# Mutations in a minibinder against ribonuclease VapC

The target was ribonuclease VapC.

Target sequence: MSYLLDTNVVSELRKSEARANPRVRSWVAARVPSDLYLSAITVLEIELGIARVARRDADHSERLQAWLDNELLDVFARRILPVDVSVVRFAARLHVPDPRPERDALIAATAAVNGLTVVTRNVRDFSGLGVAIVDPWGDTP

Starting binder sequence: QKVDITLEEIEAGVRAALKKAGPDFDFIILWKAAVAAQDKKAKEQGINISDLPEKERSELQKKADEVIIKVRREAEAAAQ

Co-folded model of the target and the binder:
Amino acid sequence: MSYLLDTNVVSELRKSEARANPRVRSWVAARVPSDLYLSAITVLEIELGIARVARRDADHSERLQAWLDNELLDVFARRILPVDVSVVRFAARLHVPDPRPERDALIAATAAVNGLTVVTRNVRDFSGLGVAIVDPWGDTP
Amino acid sequence: QKVDITLEEIEAGVRAALKKAGPDFDFIILWKAAVAAQDKKAKEQGINISDLPEKERSELQKKADEVIIKVRREAEAAAQ
């Protein structure tokens, strides 16, 4: 079983054991590391967050950038899935009959095209988009 | 062409990283340490892992996965 990690899960991966949600850490620890994927859109969202932090705390922004560049991107080097034509064609259909937030549609489409399950805290963001969803924060053991 | 590395050699690198990081380690540190151990061994053997056939890279990833899972589970059990 292979998984596409949403931004909120990746944020937990950065946290220390003392700071991270123990259910999320346990869920990740039970996975085969090479079954975990990122969307290029998730990388976009992390970069956006870094840019926003830079406006108020340059030192924190620099630490986040270093973590992204030297840890996350290195570890996921071959498992960051692109937004290609297949993905955008699928994503376009998800906006009918009702438009969805653009980045969520692209992430869901990436998962659907590649046969992956979306892992997210925000189940509602992906419900009704025809993709399998796992919420590692959930109360299910 | 393949990288000649044992599970024990990968594990030694991962455990060293865990010890250095202490109780506040994150998941990425273990994964990065496994990759680093393989890169170091490959360099000693004159091999660039990026140039290996996909099958050989997949076998290296499988070894790294196995060690990371083992060390992570042991660390979690010890924290209970």
């Amino acid at each position: 079983m292979s998984y596409l990690l949403d931004t909120n899960v990746v944020s937990e991966l950065r946290k220390s054991e003392a700071r991270a949600n123990p259910r999320v850490r346990s869920w990740v620890a039970a996975r085969v590391p090479s079954d975990l994927y990122l969307s290029a859109i998730t990388v976009l969202e992390i970069e956006l967050g870094i840019a926003r932090v830079a406006r108020r705390d340059a030192d924190h922004s620099e630490r986040l950038q270093a973590w992204l560049d030297n840890e996350l991107l290195d570890v996921f080097a071959r498992r960051i899935l692109p937004v290609d034509v297949s993905v955008v064609r699928f994503a376009a259909r998800l906006h009918v009959p009702d438009p969805r937030p653009e980045r969520d549609a692209l992430i869901a489409a990436t998962a659907a095209v590649n046969g992956l399950t979306v892992v997210t805290r925000n189940v509602r963001d992906f419900s009704g988009l025809g993709v399998a969803i796992v919420d590692p924060w959930g109360d299910t053991p | 062409q393949k990288v000649d590395i044992t599970l024990e050699e990968i594990e030694a690198g991962v455990r060293a990283a865990l010890k250095k990081a202490g109780p506040d380690f994150d998941f990425i540190i273990l994964w990065k340490a496994a990759v680093a151990a393989q890169d170091k061994k490959a360099k000693e053997q004159g091999i660039n892992i990026s140039d290996l056939p996909e099958k050989e890279r997949s076998e290296l990833q499988k070894k790294a996965d196995e060690v990371i899972i083992k060390v992570r589970r042991e660390a979690e059990a010890a924290a209970q």

All structures and effects on binding described here came from computation rather than measurement.

## Phe27Gln/Ile28Lys

The mutant Phe27Gln/Ile28Lys ranked far lower than the starting design. In the binder's second helix, Phe27 had rested against the target's Leu13 and Val28, and Ile28 against the target's Leu13, Glu71, Leu72 and Val75. The mutant could not be placed reliably. Polar side chains probably suited this largely hydrophobic surface poorly, although the two effects could not be separated.

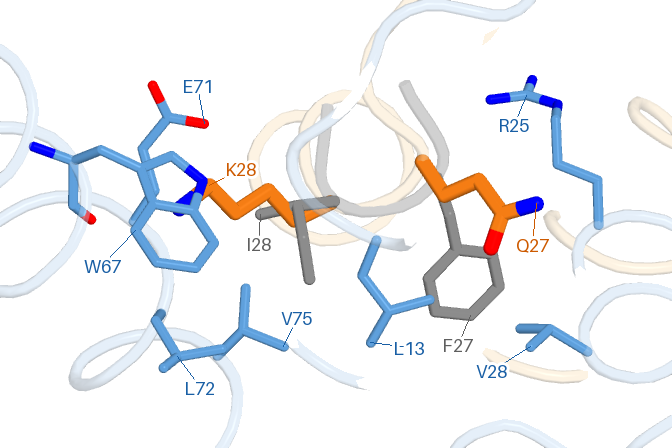
Phe27Gln/Ile28Lys overlaid on the starting pose, with old side chains in gray, new ones in orange and target residues, including Leu13, Val28, Leu72 and Val75, in blue. The close-ups each come from a single predicted structure, whose polar contacts are dashed; the text follows the consensus of the predictions, so the two can differ.

## Asp24Glu/Ile28Arg

Asp24Glu/Ile28Arg gave a large predicted loss. Binder Asp24 had touched target Ser16 from the loop before the second helix, and glutamate preserved its charge. Arginine was the more drastic substitution, putting a charge where isoleucine had met the target's leucines. Burying that charge may have been costly, but no dependable pose emerged to apportion the blame.

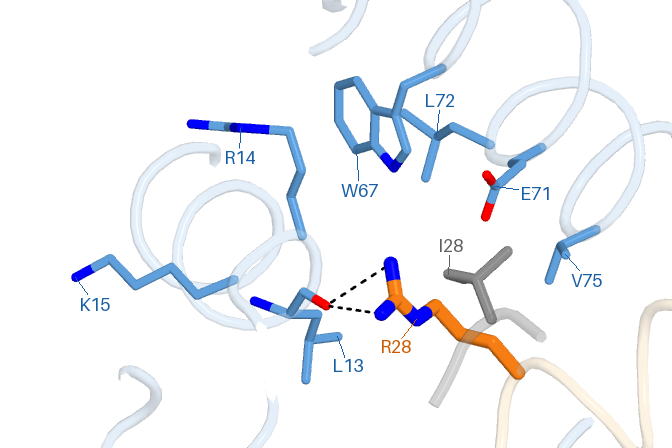
Ile28Arg beside target Leu13, Glu71, Leu72 and Val75.

## Ile28Tyr/Arg73Met

Ile28Tyr/Arg73Met was a much poorer predicted binder than the starting design. Binder Arg73, in the third helix, had made no consistent contact with the target, so suspicion fell on Tyr28, whose ring may have been too bulky for the space between target Leu13 and Val75. Neither mutation was tested alone, however, and the mutant's placement was uncertain.

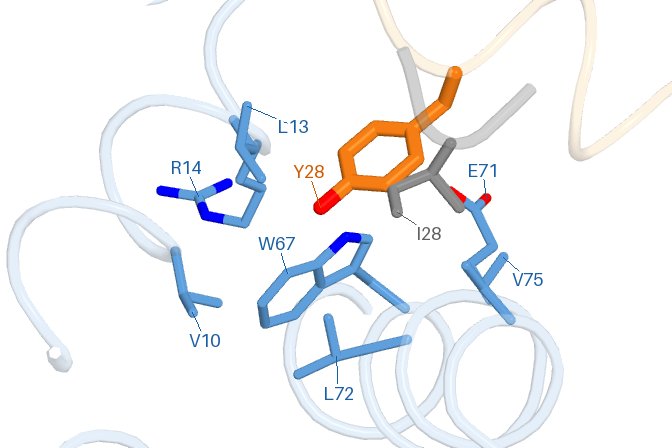
Ile28Tyr among target Leu13, Trp67, Leu72 and Val75.

## Arg72Glu

Arg72Glu was predicted to be damaging. The arginine, in the binder's third helix, had lain against target Ala29, and the mutant had no well-defined pose. A shorter side chain of opposite charge may have fitted less well, though contact with an alanine did little to explain a charge preference.

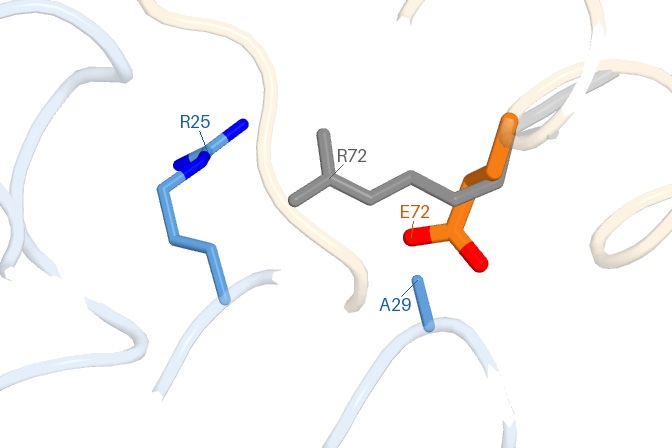
Arg72Glu overlaid on the starting pose near target Arg25 and Ala29.

## Asp24Leu

With Asp24Leu, the binder ranked worse than the starting design. The loop aspartate had sat against target Ser16, whereas the leucine could not be located with confidence. One plausible reading was that a hydrophobic side chain was a poor partner for this polar spot.

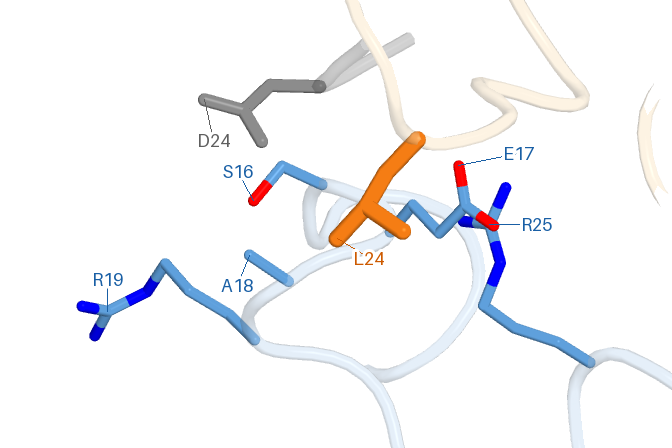
Asp24Leu overlaid on the starting pose near target Ser16, Glu17 and Ala18.

## Glu76Leu

Glu76Leu was predicted to be tolerated, leaving the ranking essentially unchanged. Glu76, in the binder's third helix, had only grazed target Arg25, Ser26 and Ala29, and leucine made similarly faint contact with target Glu17 and Ala29. Neither side chain seemed to contribute much here, and the starting design was retained.

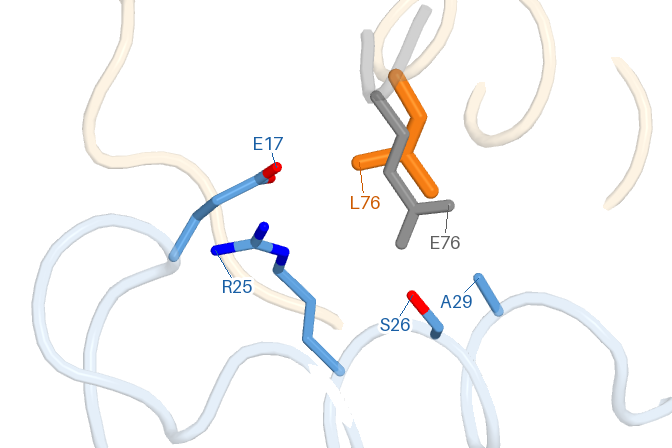
Glu76Leu with target Glu17, Arg25, Ser26 and Ala29.

## Ile69Arg

The single mutation Ile69Arg caused a large predicted loss. From the binder's third helix, Ile69 had covered target Val32 and Pro33, and without it no convincing complex was obtained. Valine and proline side chains offer nothing to compensate a charge, so arginine probably spoiled a useful hydrophobic contact.

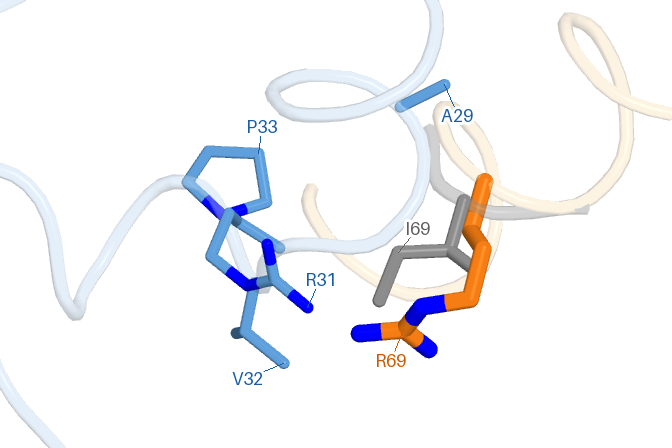
Ile69Arg near target Arg31, Val32 and Pro33.

## Asp26Tyr/Asp65Tyr

Asp26Tyr/Asp65Tyr ranked far below the starting design. The binder's loop residue Asp26 had contacted target Arg14. Asp65, in its third helix, had lain against target Val32 and Pro33 and hydrogen-bonded to both the backbone and side chain of target Ser34. Tyrosine was unlikely to reproduce that compact arrangement, but the mutant's pose was unresolved and either ring could have been responsible.

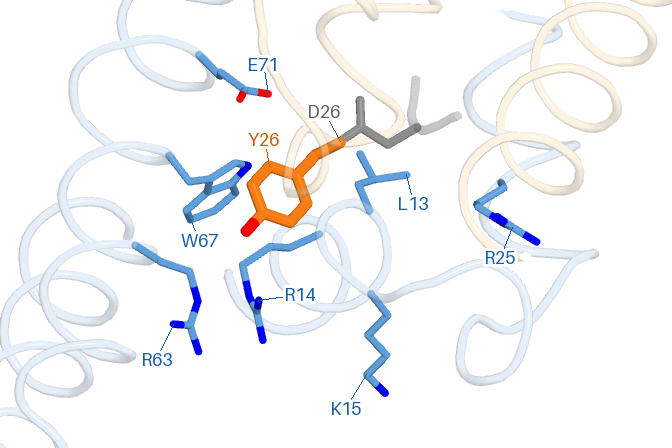
Asp26Tyr with target Arg14, Trp67 and Glu71.

## Asp26Glu/Ile28Asn

The pair Asp26Glu/Ile28Asn was predicted to be severely damaging. Binder Asp26 had been close to the like charge of target Glu71, a conflict that glutamate would not remove. Asparagine at binder position 28 gave up the hydrophobic surface that had faced target Leu13, Leu72 and Val75. Without a reliable pose, both explanations remained tentative.

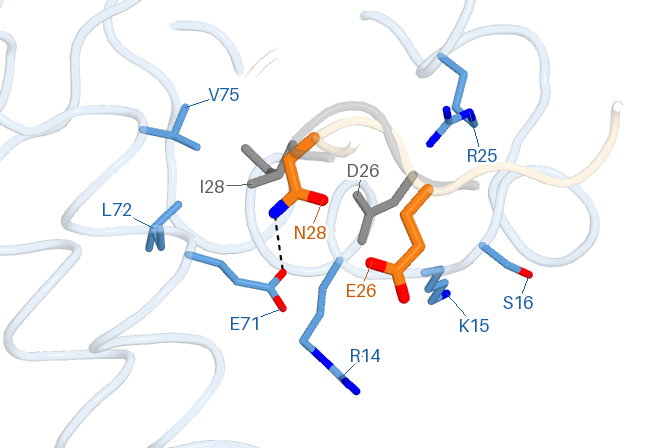
Asp26Glu/Ile28Asn near target Arg14, Glu71, Leu72 and Val75.

## Asp26Ser/Glu76Leu

Asp26Ser/Glu76Leu produced a large predicted gain and became the best design so far. Binder Ser26 only brushed the target stretch from Leu13 to Glu17, but it removed the negative charge near target Glu71. Binder Leu76 now settled against target Glu17 and Arg25. Elsewhere, binder Phe27 gained a backbone hydrogen bond to target Glu17 and contact with target Leu36, while binder Lys32 reached target Asp74.

Because Glu76Leu alone had been neutral, the serine made the difference, although it may have needed the leucine to do so. A small, uncharged residue probably relieved repulsion and let its neighbours seat more closely. Both mutations were carried forward.

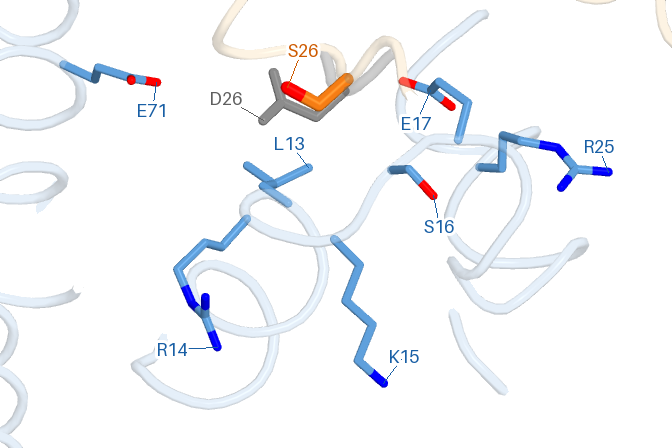
Asp26Ser beside target Leu13 through Glu17 and Glu71.

## Pro23Leu/Ser26Val

Pro23Leu/Ser26Val ranked much worse than the best design so far. Both binder loop residues had made only glancing contacts, Pro23 with target Ser16 and Ala18, and the mutant lacked a trustworthy pose. Lost contacts therefore explained little. Removing a rigid proline or introducing a branched valine may have altered the loop's shape.

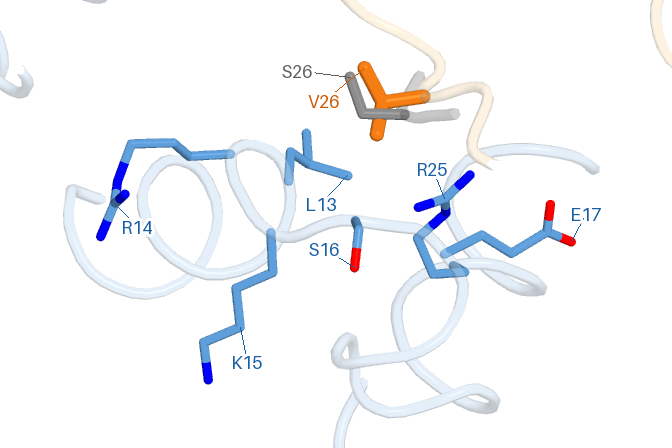
Ser26Val beside target Leu13 through Glu17.

## Ala79Met

Ala79Met was predicted to be advantageous. Near the end of the binder's third helix, alanine had made no lasting contact, whereas methionine reached target Glu17 and Ala18. The long, flexible side chain apparently extended the interface over this target loop. It joined Ser26 and Leu76 in the best design so far.

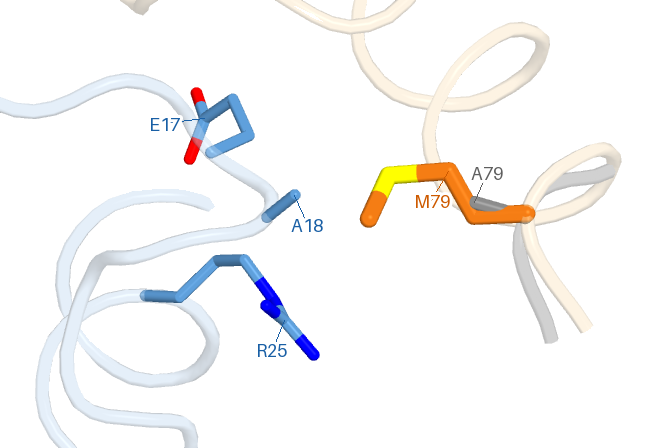
Ala79Met with target Glu17, Ala18 and Arg25.

## Trp31Phe

Trp31Phe was a poorer predicted binder than the best design so far. Trp31, in the binder's second helix, had spanned target Pro33, Val75, Phe76 and Arg79, and phenylalanine kept all of these except Phe76. Binder Lys32 also traded its salt bridge with target Asp74 for contact with target Glu71, and binder Ile69 lost target Val32. The smaller ring probably underfilled the site and shifted the surrounding packing.

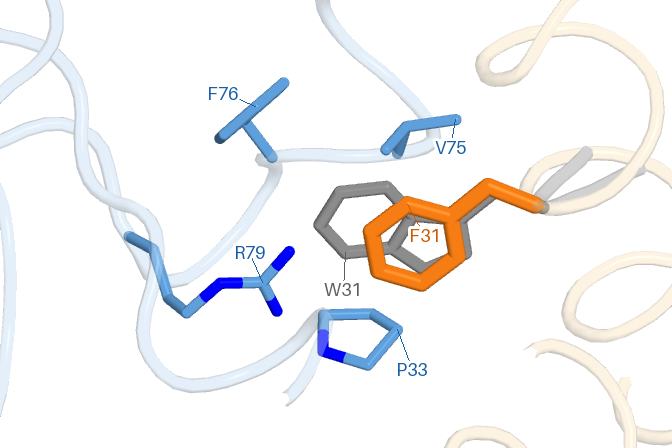
Trp31Phe among target Pro33, Val75, Phe76 and Arg79.

## Gln61Val/Asp65Trp

Gln61Val/Asp65Trp led to a large predicted loss. Both residues of the binder's third helix had contacted target Ser34, with Asp65 supplying hydrogen bonds. No reliable complex was modelled for the mutant. As with Asp65Tyr, a bulky ring may have disrupted those bonds, but in both cases a second mutation clouded the interpretation.

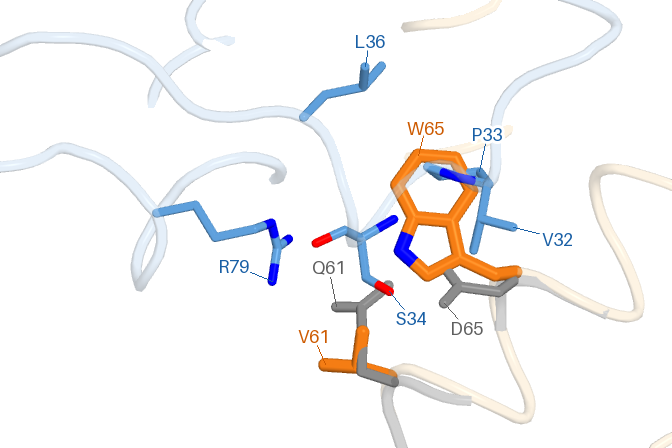
Gln61Val/Asp65Trp overlaid on the earlier design's pose near target Val32, Pro33 and Ser34.

## Ser26Met

Ser26Met ranked far lower than the best design so far. Methionine pressed against target Arg14, which serine had only skimmed, and binder Asp24 gained a hydrogen bond to target Ser16. However, binder Phe27 lost target Pro33 and Leu36, and binder Ile28 lost target Leu13. The larger residue seemed to gain loop contacts at the expense of central hydrophobic ones, suggesting that position 26 needed to be small as well as uncharged.

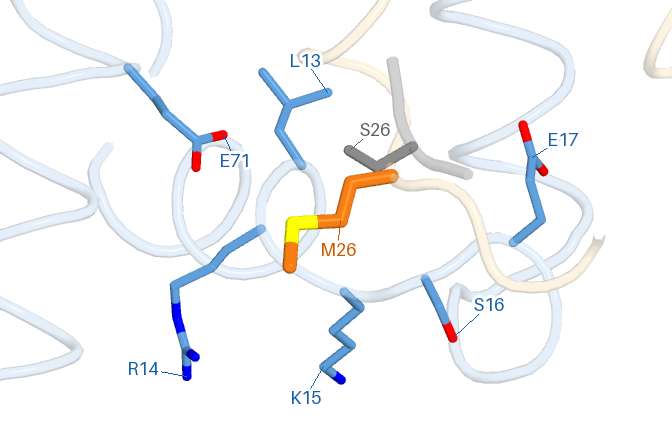
Ser26Met beside target Leu13, Arg14 and Glu71.

## Phe27Gln/Arg72Lys

Phe27Gln/Arg72Lys was predicted to be highly damaging. Binder Gln27 kept contact with target Val28 and added hydrogen bonds to target Glu17 and the Arg25 backbone, but lost the ring's contacts with target Leu13, Pro33 and Leu36. In the best design so far, binder Arg72 had formed a salt bridge with target Glu17 and a hydrogen bond to the target's Arg25 backbone. Lysine made neither, bonding instead to the backbone of target Val28. The new hydrogen bonds apparently could not repay these losses, though each mutation's share was unknown.

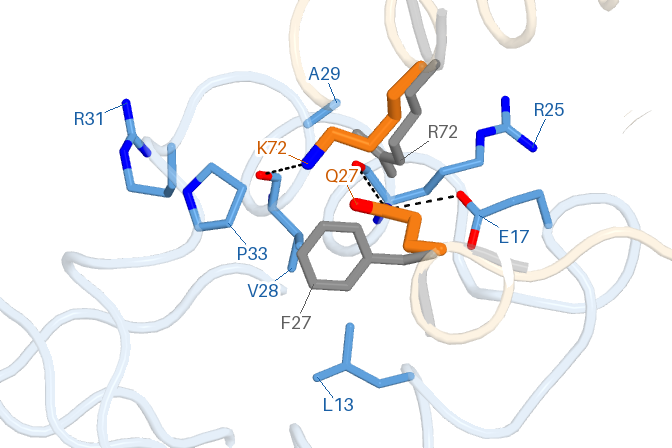
Phe27Gln/Arg72Lys with target Leu13, Glu17, Arg25, Val28 and Pro33.

## The final design and what the predictions favored

The best design overall carried Asp26Ser/Glu76Leu/Ala79Met and ranked far higher than the starting design.

Final binder sequence: QKVDITLEEIEAGVRAALKKAGPDFSFIILWKAAVAAQDKKAKEQGINISDLPEKERSELQKKADEVIIKVRREALAAMQ

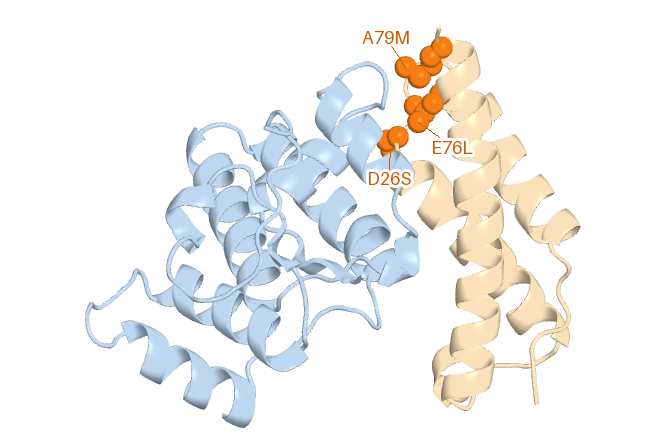
The final complex, with the target in pale blue, the binder in pale orange and the side chains of Asp26Ser/Glu76Leu/Ala79Met as orange spheres.

The predictions favored a hydrophobic centre on the binder's second helix. Phe27 met target Leu13, Val28, Pro33 and Leu36, and binder Ile28 met target Leu13 and Glu71. At binder position 31, tryptophan was preferred to phenylalanine against target Pro33, Val75 and Phe76. From the third helix, binder Ile68 and Ile69 covered the patch around target Pro33.

Polar contacts surrounded this centre in the model. Binder Asp65 hydrogen-bonded to target Ser34, binder Lys32 and Arg72 formed salt bridges with target Asp74 and Glu17, respectively, and the backbones of binder Phe25 and Phe27 also bonded to that glutamate. At the margins, the predictions favored a small, neutral residue at binder position 26 and a long nonpolar one at 79, with leucine at least tolerated at 76.

On the binder, they argued against leucine at 24, methionine at 26, a smaller ring at 31, a positive charge at 69 and a negative one at 72. Polar or charged replacements at 27 and 28 and large aromatic rings at 28 and 65 also appeared best avoided, although that evidence came only from double mutants.